The starting design was a 123-residue nanobody, modelled with its CDR loops and part of its framework against a largely helical face of a globin family domain-containing protein from Acrobeloides nanus. The target sequence may represent just one domain of that protein.

Target: MNSLSKYLYNIGERHVKFAARGFKPEYWDIFQDAIEYSLTDHIATLEDFDEKQKADAIAAWRKLALYVITHLKRGFNDLMAKENHHKH

Starting nanobody: QVQLQESGGGLVQPGGSLRLSCAASGDLSGVLSMGWYRQAPGHQRELVAVKGNYRLTKYTESVKGRFTISRDNARKMVYLQMNSLKPEDTAVYYCNALELDLAGGGIGFIPYWGQGTQVTVSS

Computed backbone of the complex, before any changes:
Amino acid sequence: MNSLSKYLYNIGERHVKFAARGFKPEYWDIFQDAIEYSLTDHIATLEDFDEKQKADAIAAWRKLALYVITHLKRGFNDLMAKENHHKH
Amino acid sequence: QVQLQESGGGLVQPGGSLRLSCAASGDLSGVLSMGWYRQAPGHQRELVAVKGNYRLTKYTESVKGRFTISRDNARKMVYLQMNSLKPEDTAVYYCNALELDLAGGGIGFIPYWGQGTQVTVSS
């Protein structure tokens, strides 16, 4: 696991403390959907890029968002599984 | 603030269908998703279906192929079409909206809930 993925994993773990306050695993998917929408909408307004450049930018940002969310979810889900064992 | 009102619950025989409706009101500008959760006696509230503002549509595994979520953004409505109902679908169904909350200097979420509508599937 490289330094970035380890860092994101740790951030995901830190969100486990919010589970008692109603944080749910599907919130990561909802957040990813919102990020992708916002980025796509913003890129569509850029005046100095043609449609191919905009499509390439959207694809690149989607890959980054997926990478970020994937590692956050892993950290969260793995620690949630450990917390359930500790509860017993 | 977001207010949610469910309707369409009731008593139905196994194999039957129901359509739940949820009317949303208030300021929806920060809402990222709308969806349905359910809670049976002795169980925790669980996700049934959620639909985001862009591409996300997600169902819990036990309802895939039987339930369909849809949204009418112009009318501020979300629906759950429930087909091939089973006794294990018996629960109180809650409409949900999820708002993004950035006020605490991090990434947080505020859930809004309706009052719930009872769905009972029995022979």

With residues numbered sequentially along each chain, the backbone of CDR2 residues N53 to L56 hydrogen-bonded to target D33, and binder K58 formed a salt bridge with target D29. Binder L32, S33, V50, L56 and L98 surrounded target I30, while L100, I107 and F109 of CDR3 lay against target F31. In the framework, binder Y37, L47 and W113 covered target K24 and E26.

All structures and changes in binding described here were computed, and none was checked by experiment. Each mutant carried substitutions in the nanobody and was compared with the incumbent, the best design up to that point.

The first mutant, G106S, left predicted binding essentially unchanged. Neither glycine nor serine at this CDR3 position made a lasting contact with the target, so the added hydroxyl apparently had nothing to engage. The starting design remained the incumbent.

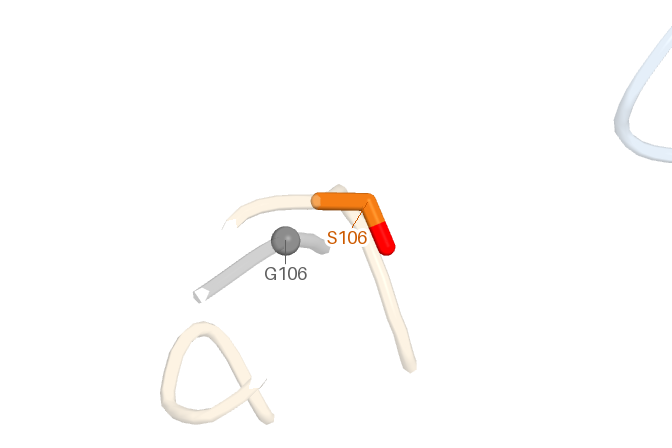
G106S is shown with no target residue near enough to draw; close-ups colour the old side chain gray, the new one orange and target residues blue. In every panel, a dashed line is a polar contact in that particular model; a bond that most other predictions lack is treated as absent in the text.

The combination of L56M, I107H and F109I was a much poorer predicted binder and could not be placed reliably on the target. In the incumbent, L56 had rested on target D29, I30 and D33, I107 on F31, and F109 on F23, Y27 and F31. Hydrophobic packing in both CDR2 and CDR3 was altered at once, so no single substitution could be blamed.

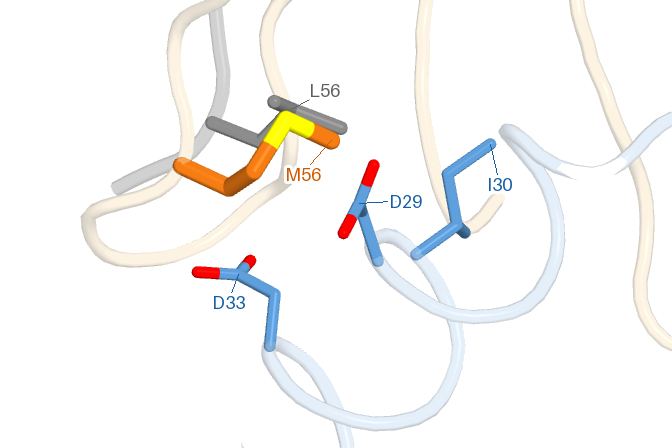
L56M is shown with target D29, I30 and D33.

With L32S and I107Y, the modelled interface improved. In CDR1, serine only grazed target I30, whereas leucine had packed against I30 and A34. In CDR3, tyrosine left the isoleucine's partner, target F31, to lie against F18, R21, G22, F23 and Y27, hydrogen-bonding to the backbone of R21, G22 and F23. An aromatic ring bearing a hydroxyl plausibly suited this mixture of rings and exposed loop backbone, although its effect was not separated from that of L32S. Both substitutions were carried forward.

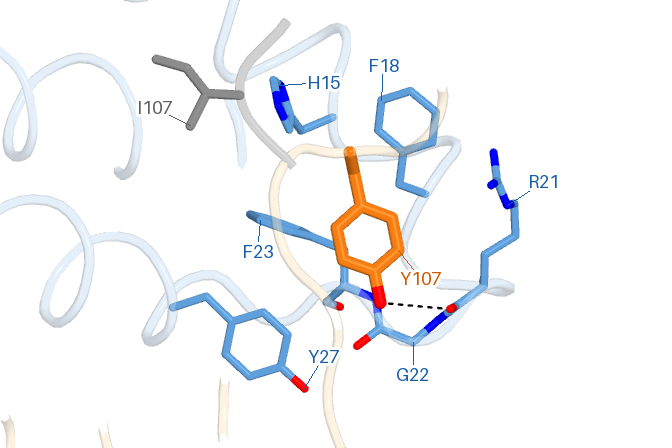
I107Y is shown with target F18, R21, G22, F23 and Y27, the old binder overlaid on the new pose.

S32F together with Y54R gave a far poorer predicted binder. The phenylalanine reached target I30 and F31. Binder Y54 had hydrogen-bonded to target D33 and T40 and packed on E36, Y37 and T40, but arginine instead formed a salt bridge with D41, as did binder R55. The nanobody shifted, and its framework lost a hydrogen bond and packing at target E26. The new charge pairs apparently did not compensate for the displacement.

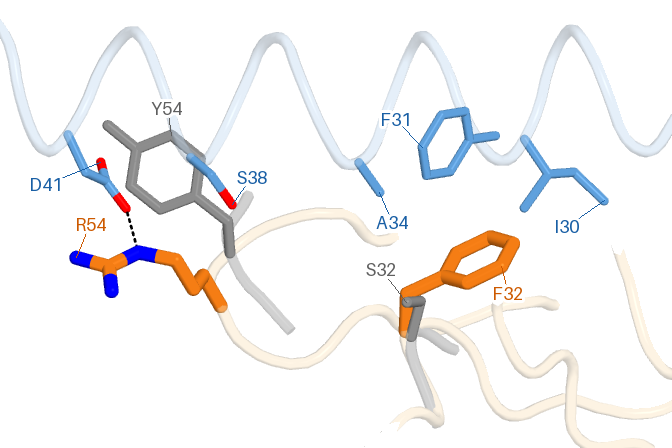
Y54R and S32F are shown with target I30, F31 and D41, the old binder overlaid on the new pose.

The modelled interface deteriorated sharply with K58H and G106A. Binder K58 had paired with target D29, though it also lay near the like-charged K73, and histidine kept no steady contact. Alanine lost the glycine's faint contact with target R21. Leaving D29 without a partner at position 58 may have mattered, but the paired substitutions left the cause open.

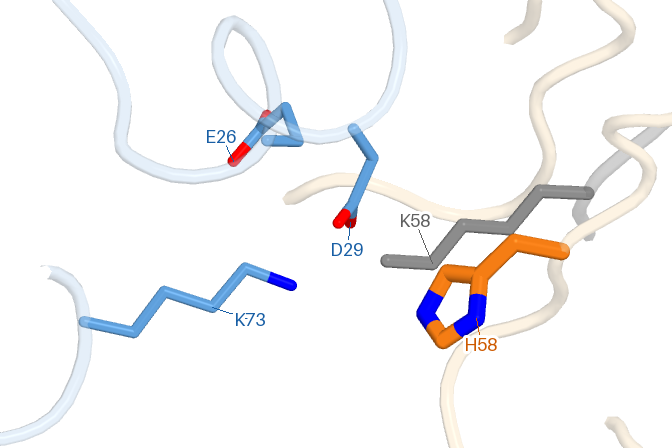
K58H is shown with target E26, D29 and K73.

L56S alone made a much poorer predicted binder, with no dependable pose. The leucine had lain across target D29, I30 and D33 while its backbone bonded to D33. A small polar serine could not supply the same nonpolar surface, which suggested that this packing helped hold CDR2 in place.

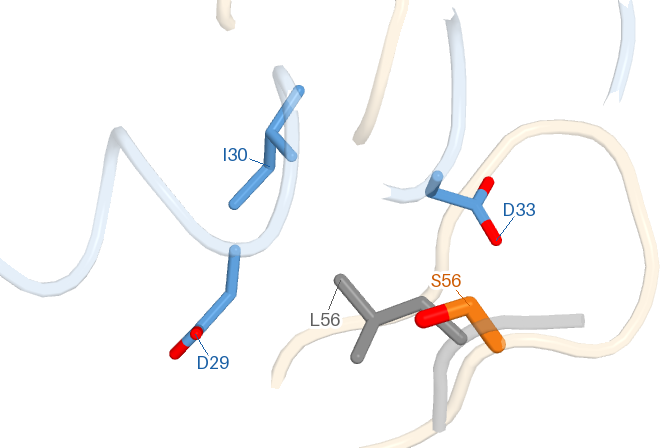
L56S is shown with target D29, I30 and D33, the mutant overlaid on the earlier design's pose.

The mutant carrying N53Y and L98R was also a far poorer predicted binder, and its placement was uncertain. Binder N53 had contributed a backbone hydrogen bond to target D33, and L98 had packed on Y27 and I30. Either a bulky ring in CDR2 or a charge against that hydrophobic patch could have been responsible.

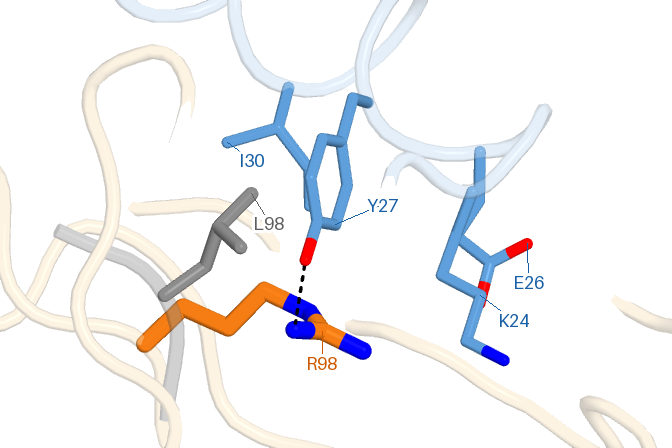
L98R is shown with target K24, E26, Y27 and I30.

S33G produced a better predicted binder and became the incumbent. Serine at this CDR1 position had packed on target I30, which glycine scarcely touched. The contacts did not explain the gain, though removing a hydroxyl from beside a hydrophobic residue, or freeing the backbone, might have helped.

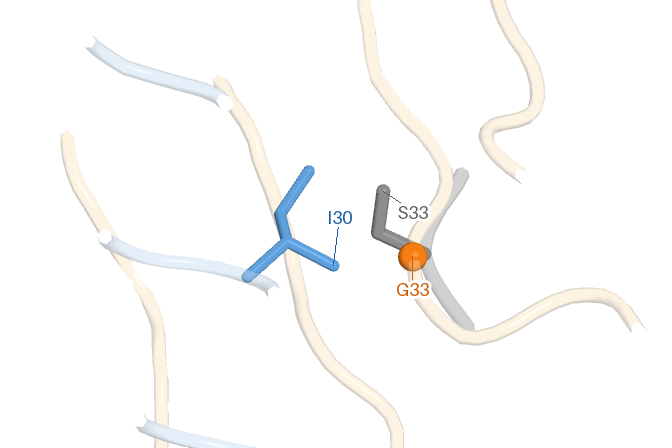
S33G is shown with target I30.

F109I on its own made little difference to predicted binding and was not retained. Phenylalanine had contacted target F23, Y27, W28 and F31, whereas isoleucine kept only Y27 and F31, and binder V50 lost its packing on I30. Hydrophobic contact with Y27 and F31 seemed to suffice here without an aromatic ring.

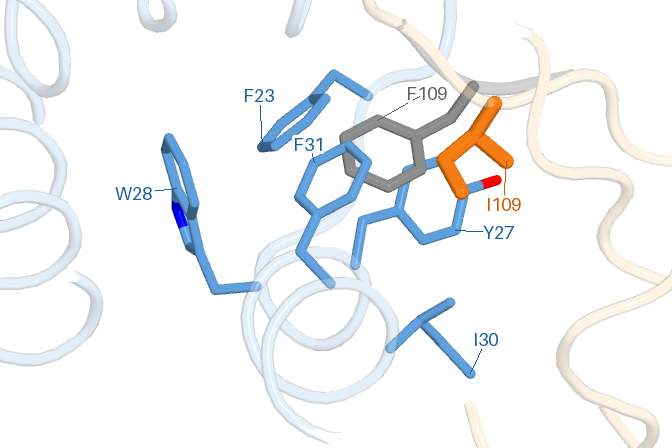
F109I is shown with target F23, Y27, W28 and F31.

When Y54L was combined with R55V, the modelled interface deteriorated greatly. Both positions kept their backbone bonds to target D33, and valine removed a positive charge from beside target R62. Leucine still packed on target E36 and Y37, but lost the tyrosine's packing and hydrogen bond at T40. Farther away, binder Y107 lost its bonds to target G22 and F23, suggesting that changes in CDR2 could unsettle CDR3.

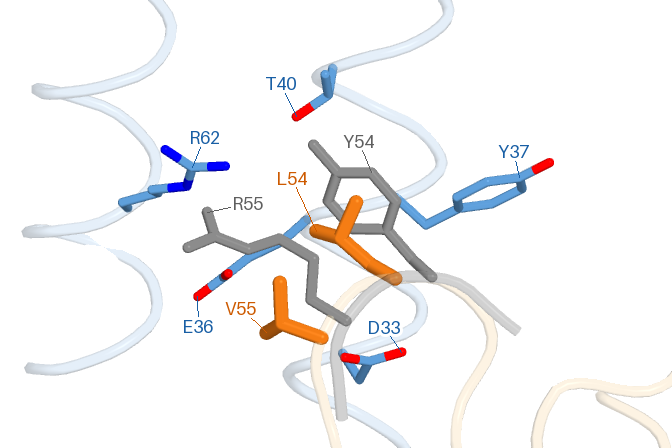
Y54L and R55V are shown with target D33, E36, Y37, T40 and R62.

R55H, G106Y and Y107I together yielded a much poorer predicted binder. Histidine preserved the backbone bond to target D33, and the new Y106 found target H15 and F18. Isoleucine at 107, however, moved to target W28 and F31, giving up the tyrosine's packing and hydrogen bonds along the R21 to F23 loop. Binder L98 also lost target I30, and W113 lost K24. A tyrosine one position earlier did not appear to replace Y107, though the individual effects were unresolved.

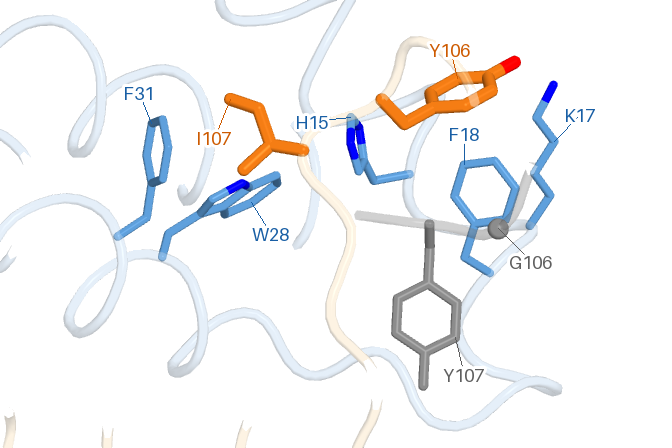
Y107I and G106Y are shown with target H15, F18, W28 and F31, the old binder overlaid on the new pose.

The modelled interface improved with V50L, K58L and F109I, and all three entered the incumbent. The longer L50 reached target E26 as well as I30. L58 packed against target D29, giving up the salt bridge but removing the charge near K73. I109 again held Y27 and F31, and binder R55 gained packing on target R62. Since F109I alone had been neutral, the benefit probably involved one or both CDR2 leucines. The salt bridge was dispensable in this setting.

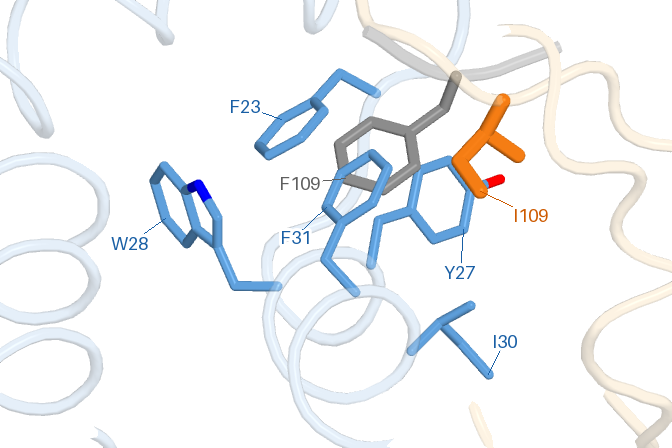
F109I is shown with target F23, Y27, W28, I30 and F31.

S32A left the modelled interface about as good as before, and serine stayed. Both small side chains merely brushed target I30, so the hydroxyl seemed to contribute little.

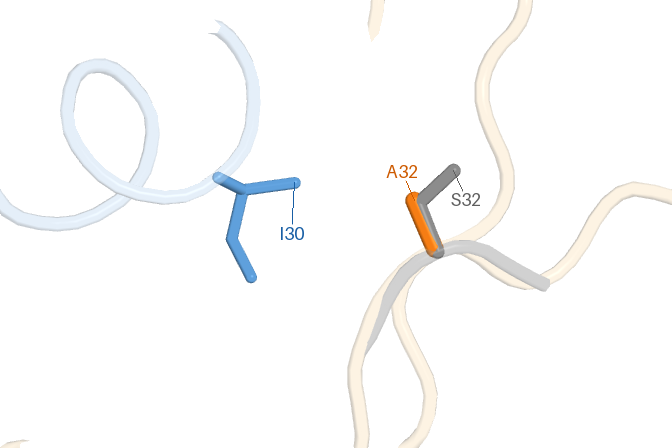
S32A is shown with target I30.

A poorer predicted binder resulted from N53V with L100K. Valine kept the backbone bond to target D33 and added packing on A34. Lysine lost the leucine's contact with target F31, and binder R55 no longer packed on R62. Replacing a nonpolar partner of F31 with a charged one was a plausible cause, though it was not tested alone.

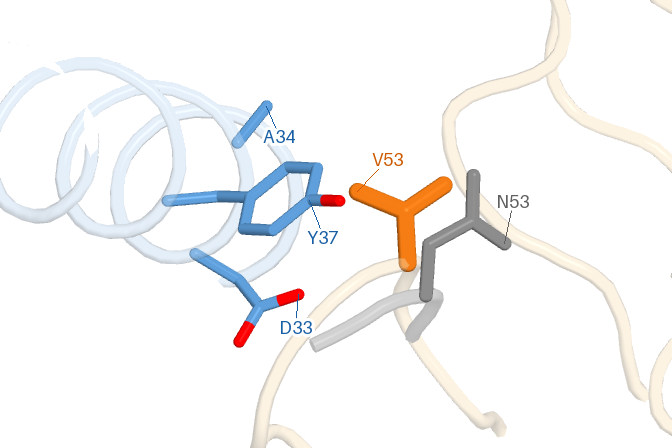
N53V is shown with target D33, A34 and Y37.

G52F with R55K was a far poorer predicted binder for which no reliable pose emerged. Binder G52 had sat just within reach of target I30 and D33, where a phenyl ring might not fit. Binder R55 had offered a backbone bond to D33, a salt bridge to E36 and packing on R62. Lysine conserved its charge, making crowding at 52 the likelier explanation.

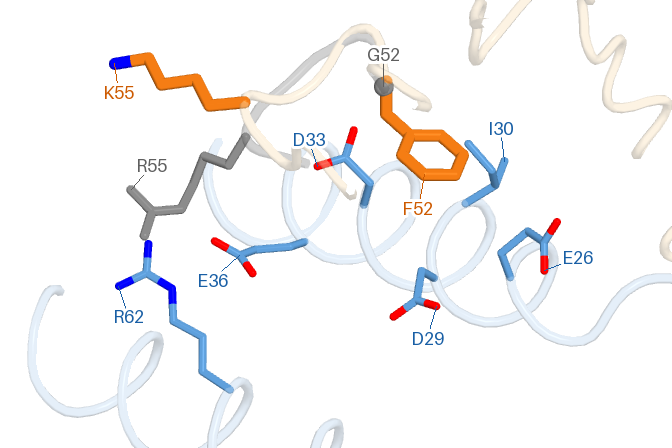
R55K and G52F are shown with target I30, D33, E36 and R62, the mutant overlaid on the earlier design's pose.

With R55Y and L98K, the modelled interface deteriorated. Tyrosine kept the backbone bond to target D33 and packed on E36 and Y37, but lost the salt bridge to E36 and the contact with R62. Lysine still lay against target Y27 and I30, now bringing a charge to a hydrophobic surface. Either change could have outweighed the retained packing.

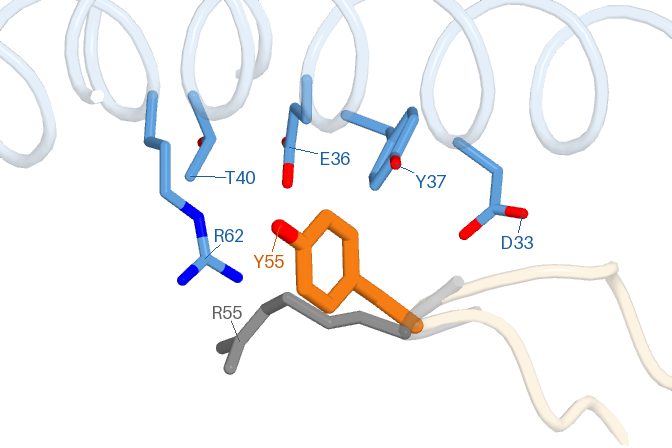
R55Y is shown with target D33, E36, Y37, T40 and R62.

The single substitution Y107D gave a much poorer predicted binder. Aspartate still touched target F18 and F23, but lost R21, G22 and Y27, along with the hydrogen bonds to the loop backbone. A short carboxylate can neither cover aromatic rings as tyrosine does nor donate a hydrogen bond. This result directly supported the importance of Y107.

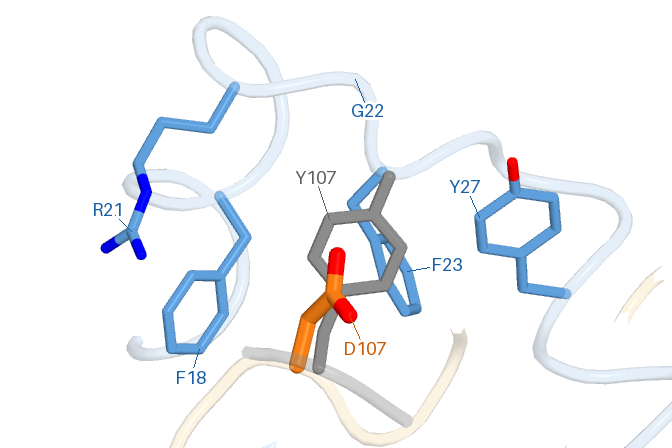
Y107D is shown with target F18, R21, G22, F23 and Y27.

G52L by itself caused a large deterioration in the modelled interface, leaving the pose undetermined. Glycine had made only light contact with target I30 and D33, yet leucine was not accommodated. In keeping with the G52F mutant, CDR2 probably needed either the space or the backbone flexibility that glycine allows.

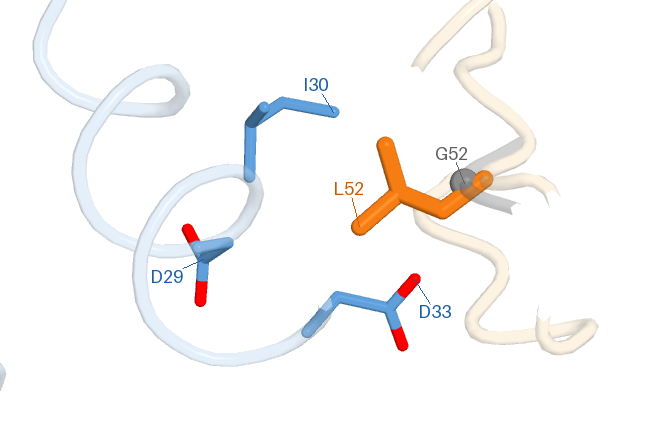
G52L is shown with target D29, I30 and D33, the mutant overlaid on the earlier design's pose.

L56Y, L98V and G105R made a far poorer predicted binder. Tyrosine preserved the leucine's contacts and added a hydrogen bond to target D29, valine still packed on Y27 and I30, and binder L50 and N96 gained contact with Y27. However, arginine found no steady partner where glycine had grazed target R21, and binder Y107 lost its packing and hydrogen bond to R21. Charge repulsion may have disturbed that loop contact, but the substitutions were not separated.

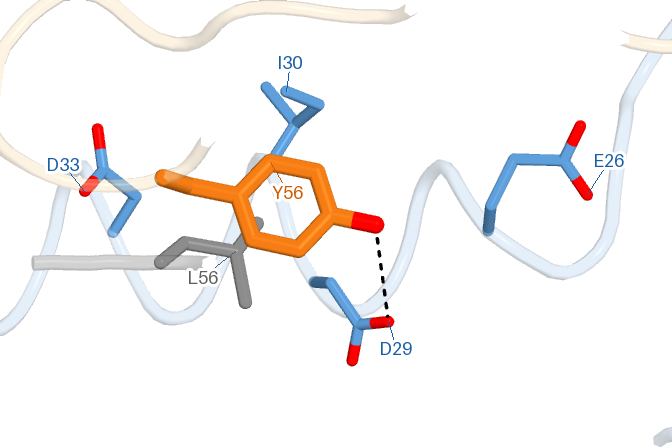
L56Y is shown with target E26, D29, I30 and D33.

The best design overall was therefore the incumbent carrying L32S, S33G, V50L, K58L, I107Y and F109I. It was a far better predicted binder than the starting nanobody, and its interface was modelled with confidence.

Final nanobody: QVQLQESGGGLVQPGGSLRLSCAASGDLSGVSGMGWYRQAPGHQRELVALKGNYRLTLYTESVKGRFTISRDNARKMVYLQMNSLKPEDTAVYYCNALELDLAGGGYGIIPYWGQGTQVTVSS

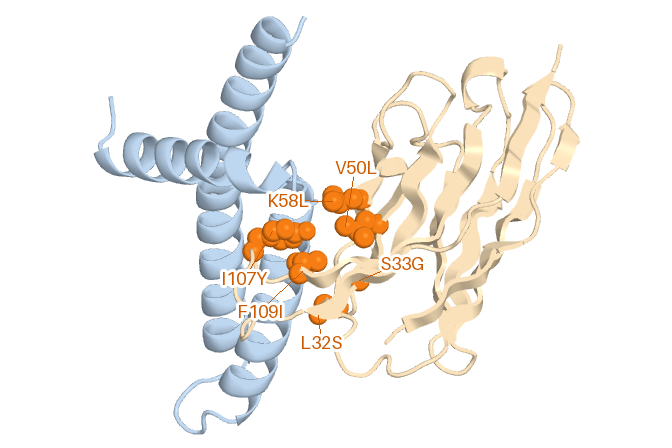
The final complex is shown with the target in pale blue, the binder in pale orange and the side chains that differ from the start as orange spheres.

The predictions favored a binder that covered target Y27, I30 and F31 with nonpolar side chains, supplied by L50, L56, L98, L100, L102 and I109, with phenylalanine serving about equally at 109. They favored tyrosine at 107, packing among target F18, F23 and Y27 and hydrogen-bonding to the R21 to F23 backbone. At the other end of the site, they favored a CDR2 backbone bonded to target D33, with glycine at 52 and leucine at 56. The best design also kept Y54 against target E36 and Y37, R55 paired with E36, L58 against D29, small residues at 32 and 33, and framework contacts with K24 and E26.

The clearest things to avoid, on these predictions, were bulk at binder position 52, a small polar residue at 56 and a short acidic one at 107. Evidence from combined substitutions also argued, less firmly, against positive charges at 98, 100 or 105, and against new contacts gained at the expense of those at target E26 or the R21 to F23 loop.